Designing an antibody Fv against a Streptomyces DUF5133 protein

An arginine on a target helix is the most distinctive residue of this site, met by a cluster of light-chain residues in the starting antibody Fv. The target is a DUF5133 domain-containing protein from Streptomyces, possibly just one domain of it.

Target sequence: MLTPDPRYLRSLLARYADLRIAQCHGERGLEQRLEDVTYTLCVATGTTRVEDALAKADALLAAPADTASGTGPAPGGAELVA

Starting design: VH: DVQLQESGPSLVKPSQTLSLTCSVTGDSITISYWSWIRKFPGNRLEYMGFVSIYGSSFYNPSLKSRISITRDTSKNQYYLDLNSVTTEDTATYYCANGGGKYWGQGTLVTVSA VL: DIVLTQSPATLSVTPGNSVSLSCRASQSVGDNLHWYQQKSHESPRLLIKYASDSVSGIPSRFSGSGSGTDFTLSINSVETEDFGMYFCQQNFITPYTFGGGTKLEIK

This is the structural model for those sequences.
């Protein structure tokens, strides 16, 4: 399975979070957009459930990397390579 | 009702670190993305980065490791540190939520000798 | 990085007339394109999200269209409070980027 571009994967996670938070705050009409982002996250991570997609995306973005891919584990606010 | 407020110095000398605070009320900072954006003279906007509820922060590569965005959940605040500033870092700095619905008022930071 | 090119740079209009502002992306962003207004001495104000979705509290005279690379913000019957700067912004891929802006001014 190809590893998705971290810049794209990070953007997907951000959009998922924004949509879920907007929905929790009472915004209506977000169902199709949330379904689309969920589907895309599942495809990008090779999973079938959003919970698994989120967990795998977190793991992929947290992985240690060389100079092109980011910083070491648990950097807490450290810059990641996009 | 979510409100954001920037605070920090309005004048910083070259080579110093610019440090800003965003205070958030009406929502917990642990449940959203929280961003820093700046507007240069001449109306150019730059998305500097964000801190994520799901993991690591993102920083615009244009800032070359000079940037750090951190948070303090007990104070419901998040922070911008920009190291080694030059006059080209003179801008109005905004904090905003990830969806862009809520913005602080903006704070002008001038970098000059 | 995705470059967003806004045109025109300045648009002069008589209140009551309708206008369209353009944003073109250097590569497809799908519908991950958002519009902001910024008046003098104010913070940016989100007008339209995801190319065409309405935002609570925004007058219905604002609407958005487009997908992929070509996007339009339309203002039906411009009012005097609408003058100011308009920016598009993409969140398709990091780093997120803004367009250079369109200044809407009174003719």
């Amino acid at each position: 399975m190809l590893t998705p571009d971290p810049r794209y994967l990070r953007s997907l996670l951000a959009r998922y979070a924004d949509l879920r938070i907007a929905q929790c705050h009472g915004e209506r009409g977000l169902e199709q957009r949330l379904e689309d982002v969920t589907y895309t996250l599942c495809v990008a991570t090779g999973t079938t459930r959003v919970e698994d997609a989120l967990a795998k995306a977190d793991a992929l973005l947290a992985a240690p990397a060389d100079t092109a891919s980011g910083t070491g584990p648990a950097p807490g606010g450290a810059e990641l390579v996009a | 009702d979510v409100q954001l407020q920037e605070s920090g110095p309005s004048l910083v000398k070259p080579s110093q670190t610019l440090s800003l605070t965003c205070s958030v009320t009406g929502d917990s900072i642990t449940i959203s993305y929280w961003s820093w954006i700046r507007k240069f003279p001449g109306n150019r906007l730059e998305y500097m980065g964000f801190v994520s509820i799901y993991g690591s922060s993102f920083y615009n590569p244009s800032l070359k490791s000079r940037i750090s965005i951190t948070r303090d959940t007990s104070k419901n605040q998040y922070y911008l540190d920009l190291n080694s500033v030059t006059t080209e870092d003179t801008a109005t700095y905004y904090c905003a939520n990830g969806g862009g619905k809520y913005w602080g008022q903006g704070t002008l930071v001038t970098v000059s000798a | 990085d995705i470059v967003l090119t806004q045109s025109p740079a300045t648009l002069s209009v008589t209140p009551g007339n309708s206008v369209s502002l353009s944003c073109r992306a250097s590569q497809s962003v799908g519908d991950n394109l958002h519009w902001y207004q910024q008046k003098s001495h104010e913070s940016p104000r989100l007008l339209i999200k995801y190319a065409s979705d309405s935002v609570s509290g925004i007058p219905s005279r604002f609407s958005g269209s487009g997908s992929g690379t070509d996007f339009t913000l339309s203002i039906n019957s411009v009012e005097t409070e609408d003058f100011g700067m308009y920016f598009c912004q993409q969140n398709f891929i990091t780093p997120y980027t803004f367009g250079g802006g369109t200044k809407l001014e009174i003719k």

That arginine is target R15. The starting light chain also meets target R7, Y8, S11, L19, E27 and R33, while the heavy chain reaches target R10, L13, A14, A17 and H25. Numbering is sequential along each chain, not by an antibody scheme. Structures and outcomes are computed, not measured, with each effect coming from a comparison of predicted interfaces. Each step is built on, and compared with, the best design so far.

Step 1. For heavy-chain Y59W with light-chain T94R, predicted binding to the target is much lower. Light-chain T94, in CDR-L3, makes a backbone hydrogen bond with target S11, while heavy-chain Y59 has no stable contact. The variant cannot be placed reliably, so its contacts are unknown. An arginine close to target R7 and R10 may be repelled. The starting design stays.

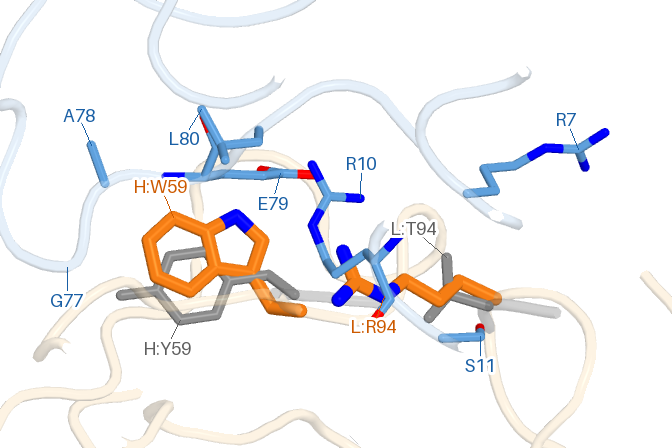
Light-chain T94R and heavy-chain Y59W with target R7, R10 and S11; in close-ups, old side chains are gray, new ones orange and target residues blue. Each close-up shows one of several predicted models, with close polar atoms joined by dashes; the text goes by what most predictions agree on, which may be fewer bonds.

Step 2. The sequence containing heavy-chain S56N and S57H and light-chain F92M and T94S is predicted to bind far more loosely, with no dependable binding position. The two CDR-H2 serines have no lasting contacts to lose, but light-chain F92 rests against target Y8 and makes a backbone hydrogen bond with target R15. Losing its ring is one possible cause. The changes are dropped.

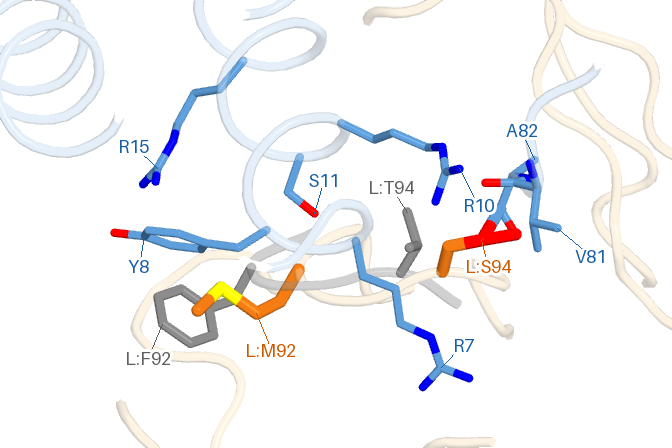
Light-chain T94S and F92M with target R7, Y8, R10, S11 and R15.

Step 3. The mutant with light-chain K49E and N91G is classed as strongly affinity-reducing in the prediction. Framework residue K49 forms a salt bridge with target E27, and N91 lies against target R15 with a backbone hydrogen bond. The variant's placement is uncertain, but glutamate would put like charges together and glycine removes a contacting side chain. Neither is kept.

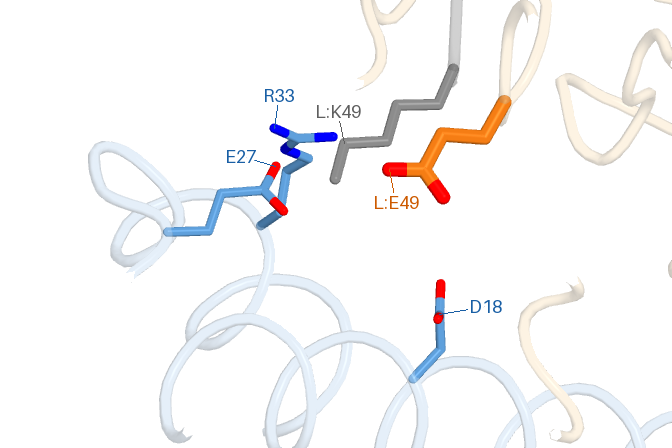
Light-chain K49E with target D18, E27 and R33.

Step 4. For heavy-chain S32D with light-chain D31G, modelled binding is much lower, and no trustworthy complex emerges. Glycine removes the acid that light-chain D31 pairs with target R33. Heavy-chain S32 only grazes target I21, a nonpolar neighbour that may suit aspartate poorly. Either could explain the result, and both are dropped.

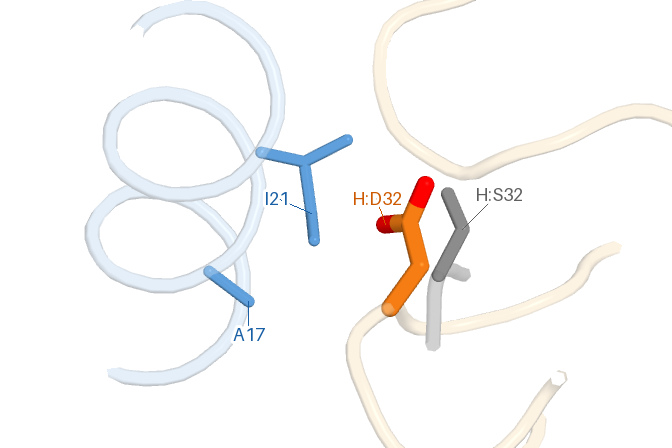
Heavy-chain S32D with target A17 and I21.

Step 5. The sequence containing heavy-chain D27S and Y59N and light-chain K49H is expected to bind more loosely. Heavy-chain residue 27 loses its hydrogen bond to target H25, and light-chain residue 49 its salt bridge to target E27, probably because histidine is short and mostly neutral. Heavy-chain residue 59 still has no stable contact. The Fv shifts and gains heavy-chain contacts with target I21, H25 and L54, which apparently do not compensate. The starting design remains the best design so far.

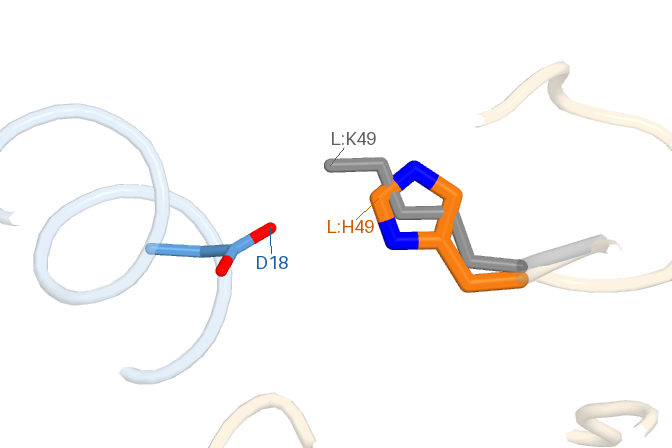
Light-chain K49H with target D18.

Step 6. The mutant with heavy-chain G55L and light-chain T94V is predicted to be affinity-enhancing. Leucine reaches target L13 from a CDR-H2 position that had no stable contact. Valine, shaped like threonine but nonpolar, keeps the backbone hydrogen bond with target S11, adds one with target R7 and leans on that arginine. The Fv moves, and heavy-chain Y33 hydrogen bonds to target D18. Added nonpolar contact probably helps, though the credit cannot be divided. Both changes are carried forward.

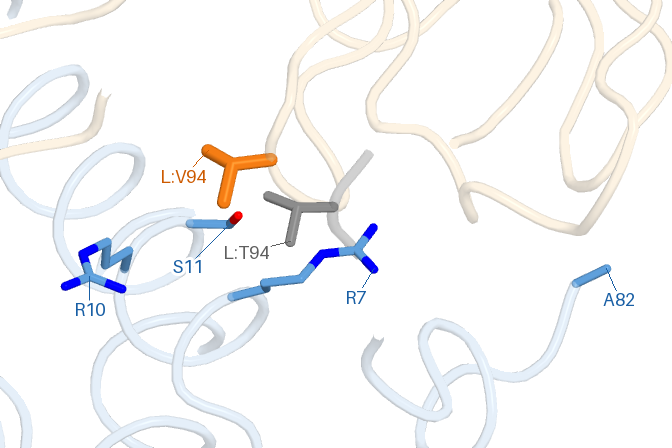
Light-chain T94V with target R7, R10 and S11.

Step 7. For heavy-chain D27E and S57H with light-chain Y50F and Y96I, predicted binding is far lower. Beforehand, heavy-chain D27 hydrogen bonds to target H25, and heavy-chain S57 has a backbone hydrogen bond with target R10. Light-chain Y50 lies against target L19 and R33, and Y96 skims target S11 and A14. The variant has no reliable placement, leaving the cause unclear, and is discarded.

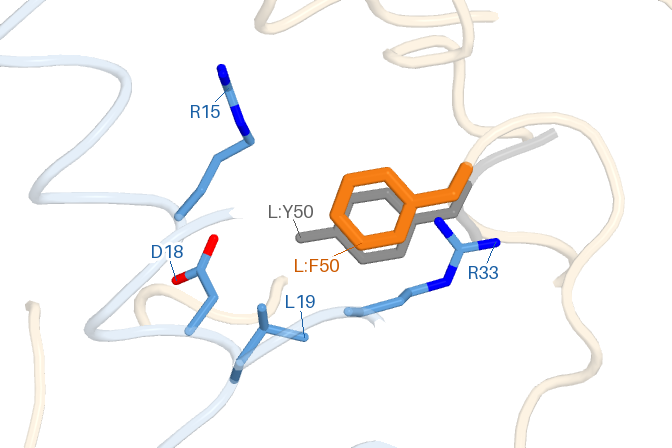
Light-chain Y50F with target R15, D18, L19 and R33.

Step 8. The sequence containing heavy-chain S32A and G99V and light-chain Y50R and N91H is predicted to bind more loosely. Light-chain R50 gains a salt bridge to target E27, but leaves target L19 and sits near the like charge of target R33. Light-chain H91 loses the backbone hydrogen bond with target R15. Heavy-chain V99 trades a backbone hydrogen bond with target D18 for simple contact, and A32 loosens from target I21. These losses seem to outweigh the gains in the shifted complex, so the step 6 design stays.

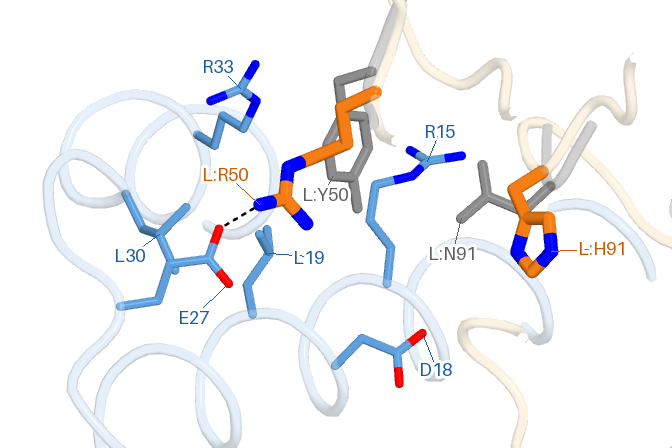
Light-chain Y50R and N91H with target R15, D18, L19, E27, L30 and R33.

Step 9. The mutant with light-chain V29W and V94T is computed to be strongly affinity-reducing, with no credible binding position. Threonine undoes the change that brought contact with target R7, yet the starting design accommodates it. That casts suspicion on tryptophan, which replaces a valine with no stable target contact and may distort CDR-L1. Both are dropped.

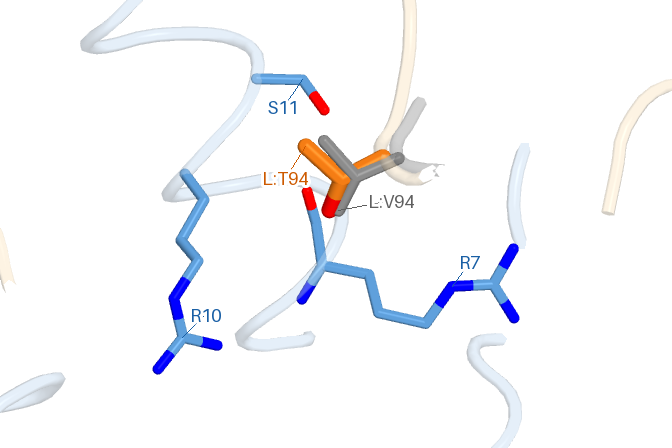
Light-chain V94T with target R7, R10 and S11.

Step 10. For heavy-chain S57G and Y102E with light-chain D53W, expected binding is much lower. Tryptophan removes the acid that pairs with target R33 and adds considerable bulk. Heavy-chain S57 had a backbone hydrogen bond with target R10, and Y102 only brushed target H25. The new complex is too uncertain to show which change matters, and none is kept.

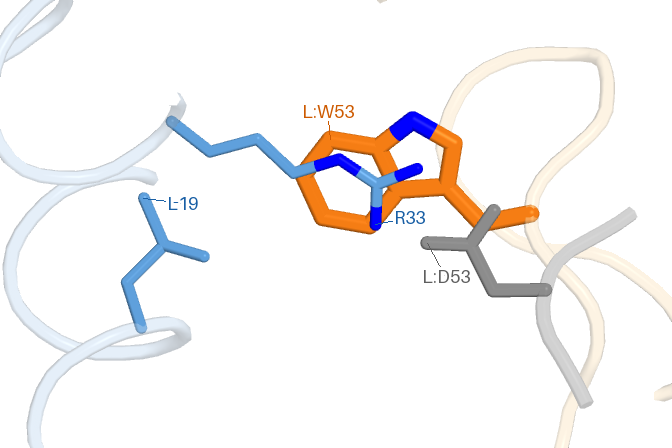
Light-chain D53W with target L19 and R33.

Step 11. The sequence containing heavy-chain G98R and Y102D and light-chain Y50F is predicted to bind far more loosely and cannot be positioned reliably. Heavy-chain G98 and Y102, in the short CDR-H3, sit at the edge of contact with target D18 and H25 respectively. Arginine could pair with that aspartate but may lack room. Light-chain Y50 also loses its hydroxyl beside target L19 and R33. The step 6 design stays.

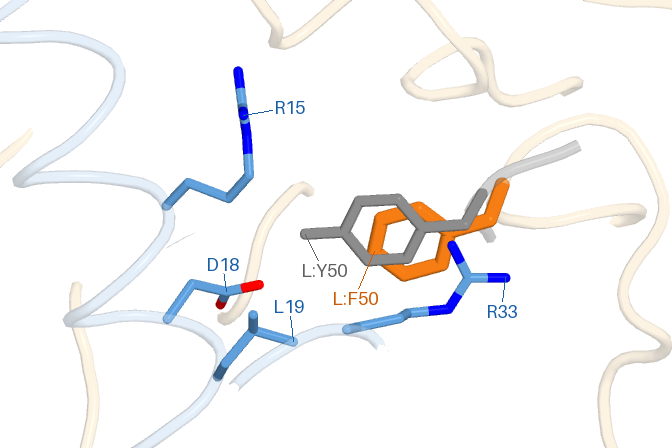
Light-chain Y50F with target R15, D18, L19 and R33.

Step 12. The mutant with heavy-chain S52L and S57N and light-chain D53V is classed as affinity-enhancing in the prediction. Heavy-chain L52 makes a new contact with target L13, and N57 keeps the backbone hydrogen bond with target R10. Light-chain V53 gives up the salt bridge to target R33 and settles against target L30, so that bridge appears dispensable. As the Fv shifts, light-chain Y50 takes over hydrogen bonding to target D18 from heavy-chain Y33 and G99, and the bond to target H25 disappears. Covering target leucines plausibly drives the gain. All three changes are carried forward.

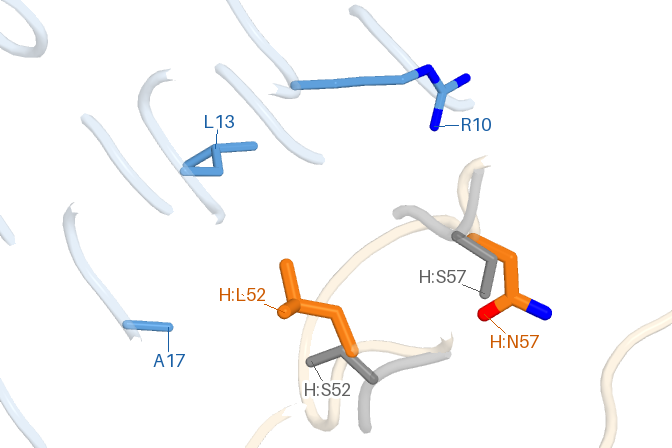
Heavy-chain S57N and S52L with target R10, L13 and A17.

Step 13. For heavy-chain S32I and Y33F with light-chain I93K, modelled binding is far lower, without a dependable complex. Heavy-chain S32 had grazed target I21, and Y33 had covered target A14 and D18. Light-chain I93 had rested on target R7 and Y8, where lysine would bring a positive charge beside an arginine. That is a plausible but unisolated cause. None is kept.

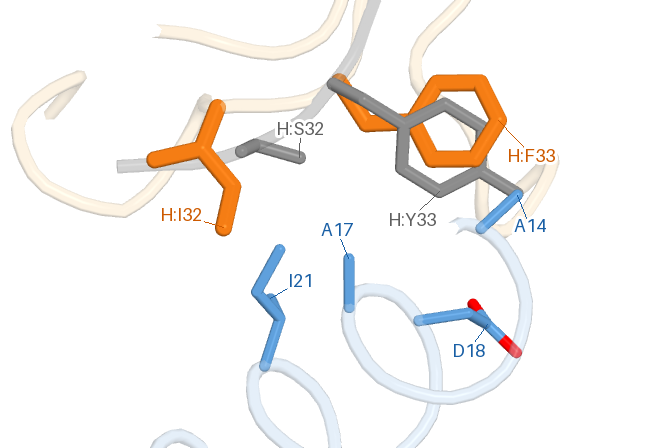
Heavy-chain Y33F and S32I with target A14, A17, D18 and I21.

Step 14. The sequence containing heavy-chain L52F and light-chain N32L and Y50F is predicted to bind more loosely. Heavy-chain F52 spreads across target L13, A14 and A17. However, light-chain L32 touches target R15 without the former hydrogen bond, and F50 loses the bonds to target D18 and R33 and the contact with target L30. In the shifted complex, light-chain N91 also loses its bond with target R15. The polar losses likely dominate, despite restored heavy-chain bonds to target D18 and H25. The step 12 design stays.

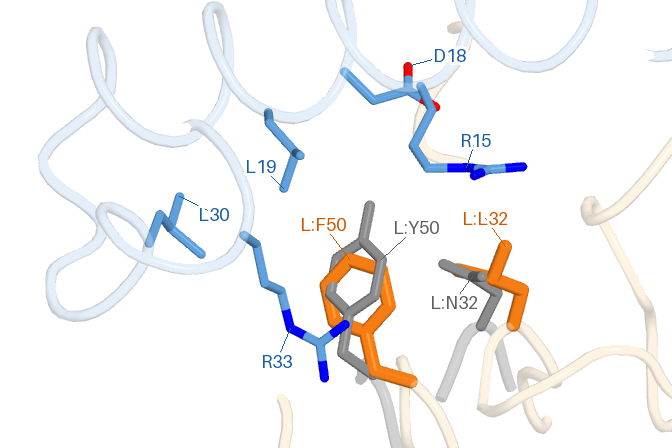
Light-chain Y50F and N32L with target R15, D18, L19, L30 and R33.

Step 15. The mutant with heavy-chain I31R, S32G and F58D and light-chain V55L is predicted to be affinity-enhancing. Heavy-chain R31 lies more fully against target I21, probably through its long aliphatic stem, and G32 skims target A17 and I21. Heavy-chain residues 57 and 58 lose their hold on target R10, and light-chain residue 55 still has no stable contact. The Fv shifts so that heavy-chain Y54 meets target A17 and heavy-chain S56 hydrogen bonds to target D58. This repositioning may explain the gain. All four changes are carried forward.

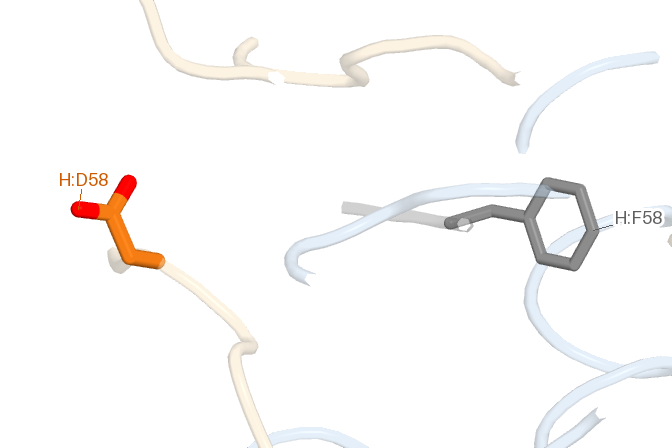
Heavy-chain F58D, with no target residue close enough to be drawn.

Step 16. For heavy-chain L52I, Y54S and K101A with light-chain Y96F, predicted binding is about steady. Heavy-chain I52 keeps the contacts with target L13 and A14, and residue 101 stays out of contact. Heavy-chain S54 loses target A17 and L54, but heavy-chain L55 picks up the latter, and light-chain F96 closes on target S11 and A14. Gains and losses seem to cancel, and the step 15 design stays.

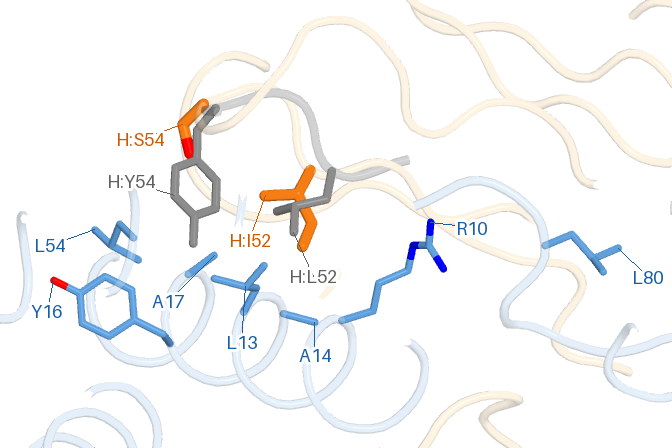
Heavy-chain L52I and Y54S with target L13, A14, Y16, A17 and L54.

Step 17. The sequence containing heavy-chain G32A, L55K and S56Y and light-chain N32E is expected to bind far more loosely. Light-chain E32 forms a salt bridge with target R15, heavy-chain A32 meets target I21, and Y56 reaches target L61 while bonding to the backbone of target D58. But heavy-chain K55 leaves target L13, and the shifted Fv loses contacts with target R10, A17 and L30. Lost nonpolar packing is a likely cause, though no change is isolated. All are dropped.

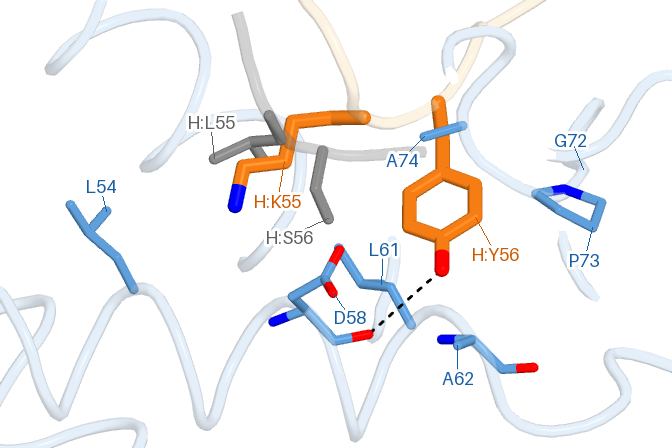
Heavy-chain L55K and S56Y with target L54, D58, L61 and A62.

Step 18. The mutant with heavy-chain L52Y and Y54S and light-chain N91T is computed to be roughly affinity-neutral. Heavy-chain Y52 covers target L13 and A14 as leucine does, while S54 gives up target A17 and L54, and S56 loses its bonds to target D58. Light-chain T91 keeps the backbone hydrogen bond with target R15 but not the packing, which light-chain Y50 now supplies. These positions appear to have some latitude. The changes are not kept.

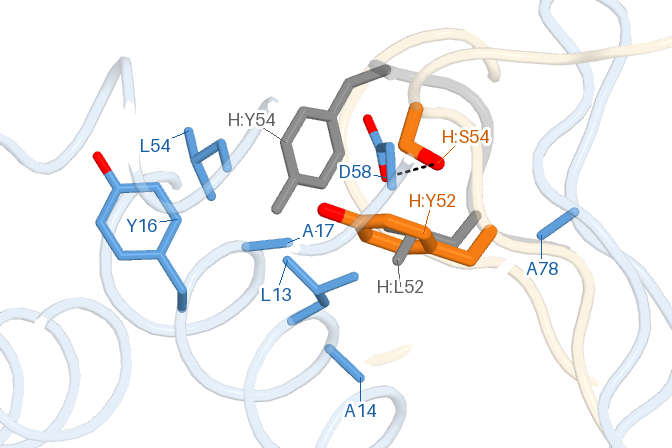
Heavy-chain L52Y and Y54S with target L13, A14, A17, L54 and D58.

The best design overall comes from step 15. It carries heavy-chain I31R, S32G, S52L, G55L, S57N and F58D and light-chain D53V, V55L and T94V. Its interface is modelled with confidence, and it is predicted to bind far better than the start.

Final design: VH: DVQLQESGPSLVKPSQTLSLTCSVTGDSITRGYWSWIRKFPGNRLEYMGFVLIYLSNDYNPSLKSRISITRDTSKNQYYLDLNSVTTEDTATYYCANGGGKYWGQGTLVTVSA VL: DIVLTQSPATLSVTPGNSVSLSCRASQSVGDNLHWYQQKSHESPRLLIKYASVSLSGIPSRFSGSGSGTDFTLSINSVETEDFGMYFCQQNFIVPYTFGGGTKLEIK

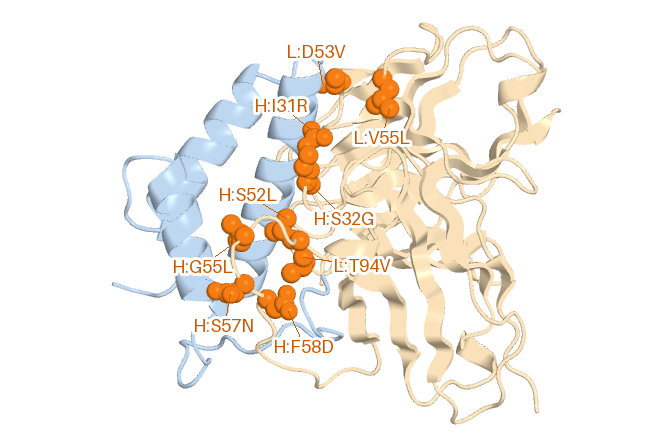
The whole final complex, with the target pale blue, the binder pale orange and side chains that differ from the start as orange spheres.

The predictions favor nonpolar cover for the target's helical surface, although every change was tried in combination. Target L13 and A14 suit leucine at heavy-chain 55 and a sizeable aliphatic or aromatic residue at heavy-chain 52, alongside heavy-chain Y33 and F50. A long side chain at heavy-chain 31 reaches target I21, and valine at light-chain 53 meets target L30. Light-chain F92, I93 and V94 cover target R7 and Y8.

The favored polar contacts lie mainly on the light chain. Target R15 takes a hydrogen bond from N32 and backbone bonds with residues 91 and 92. Light-chain Y50 bonds to target D18 and R33, an acid at light-chain 31 pairs with target R33, and lysine at light-chain 49 pairs with target E27. The predictions argue against removing these groups, placing positive charges beside target R7 or R33, or giving up nonpolar contact with target L13 in exchange for a new salt bridge elsewhere.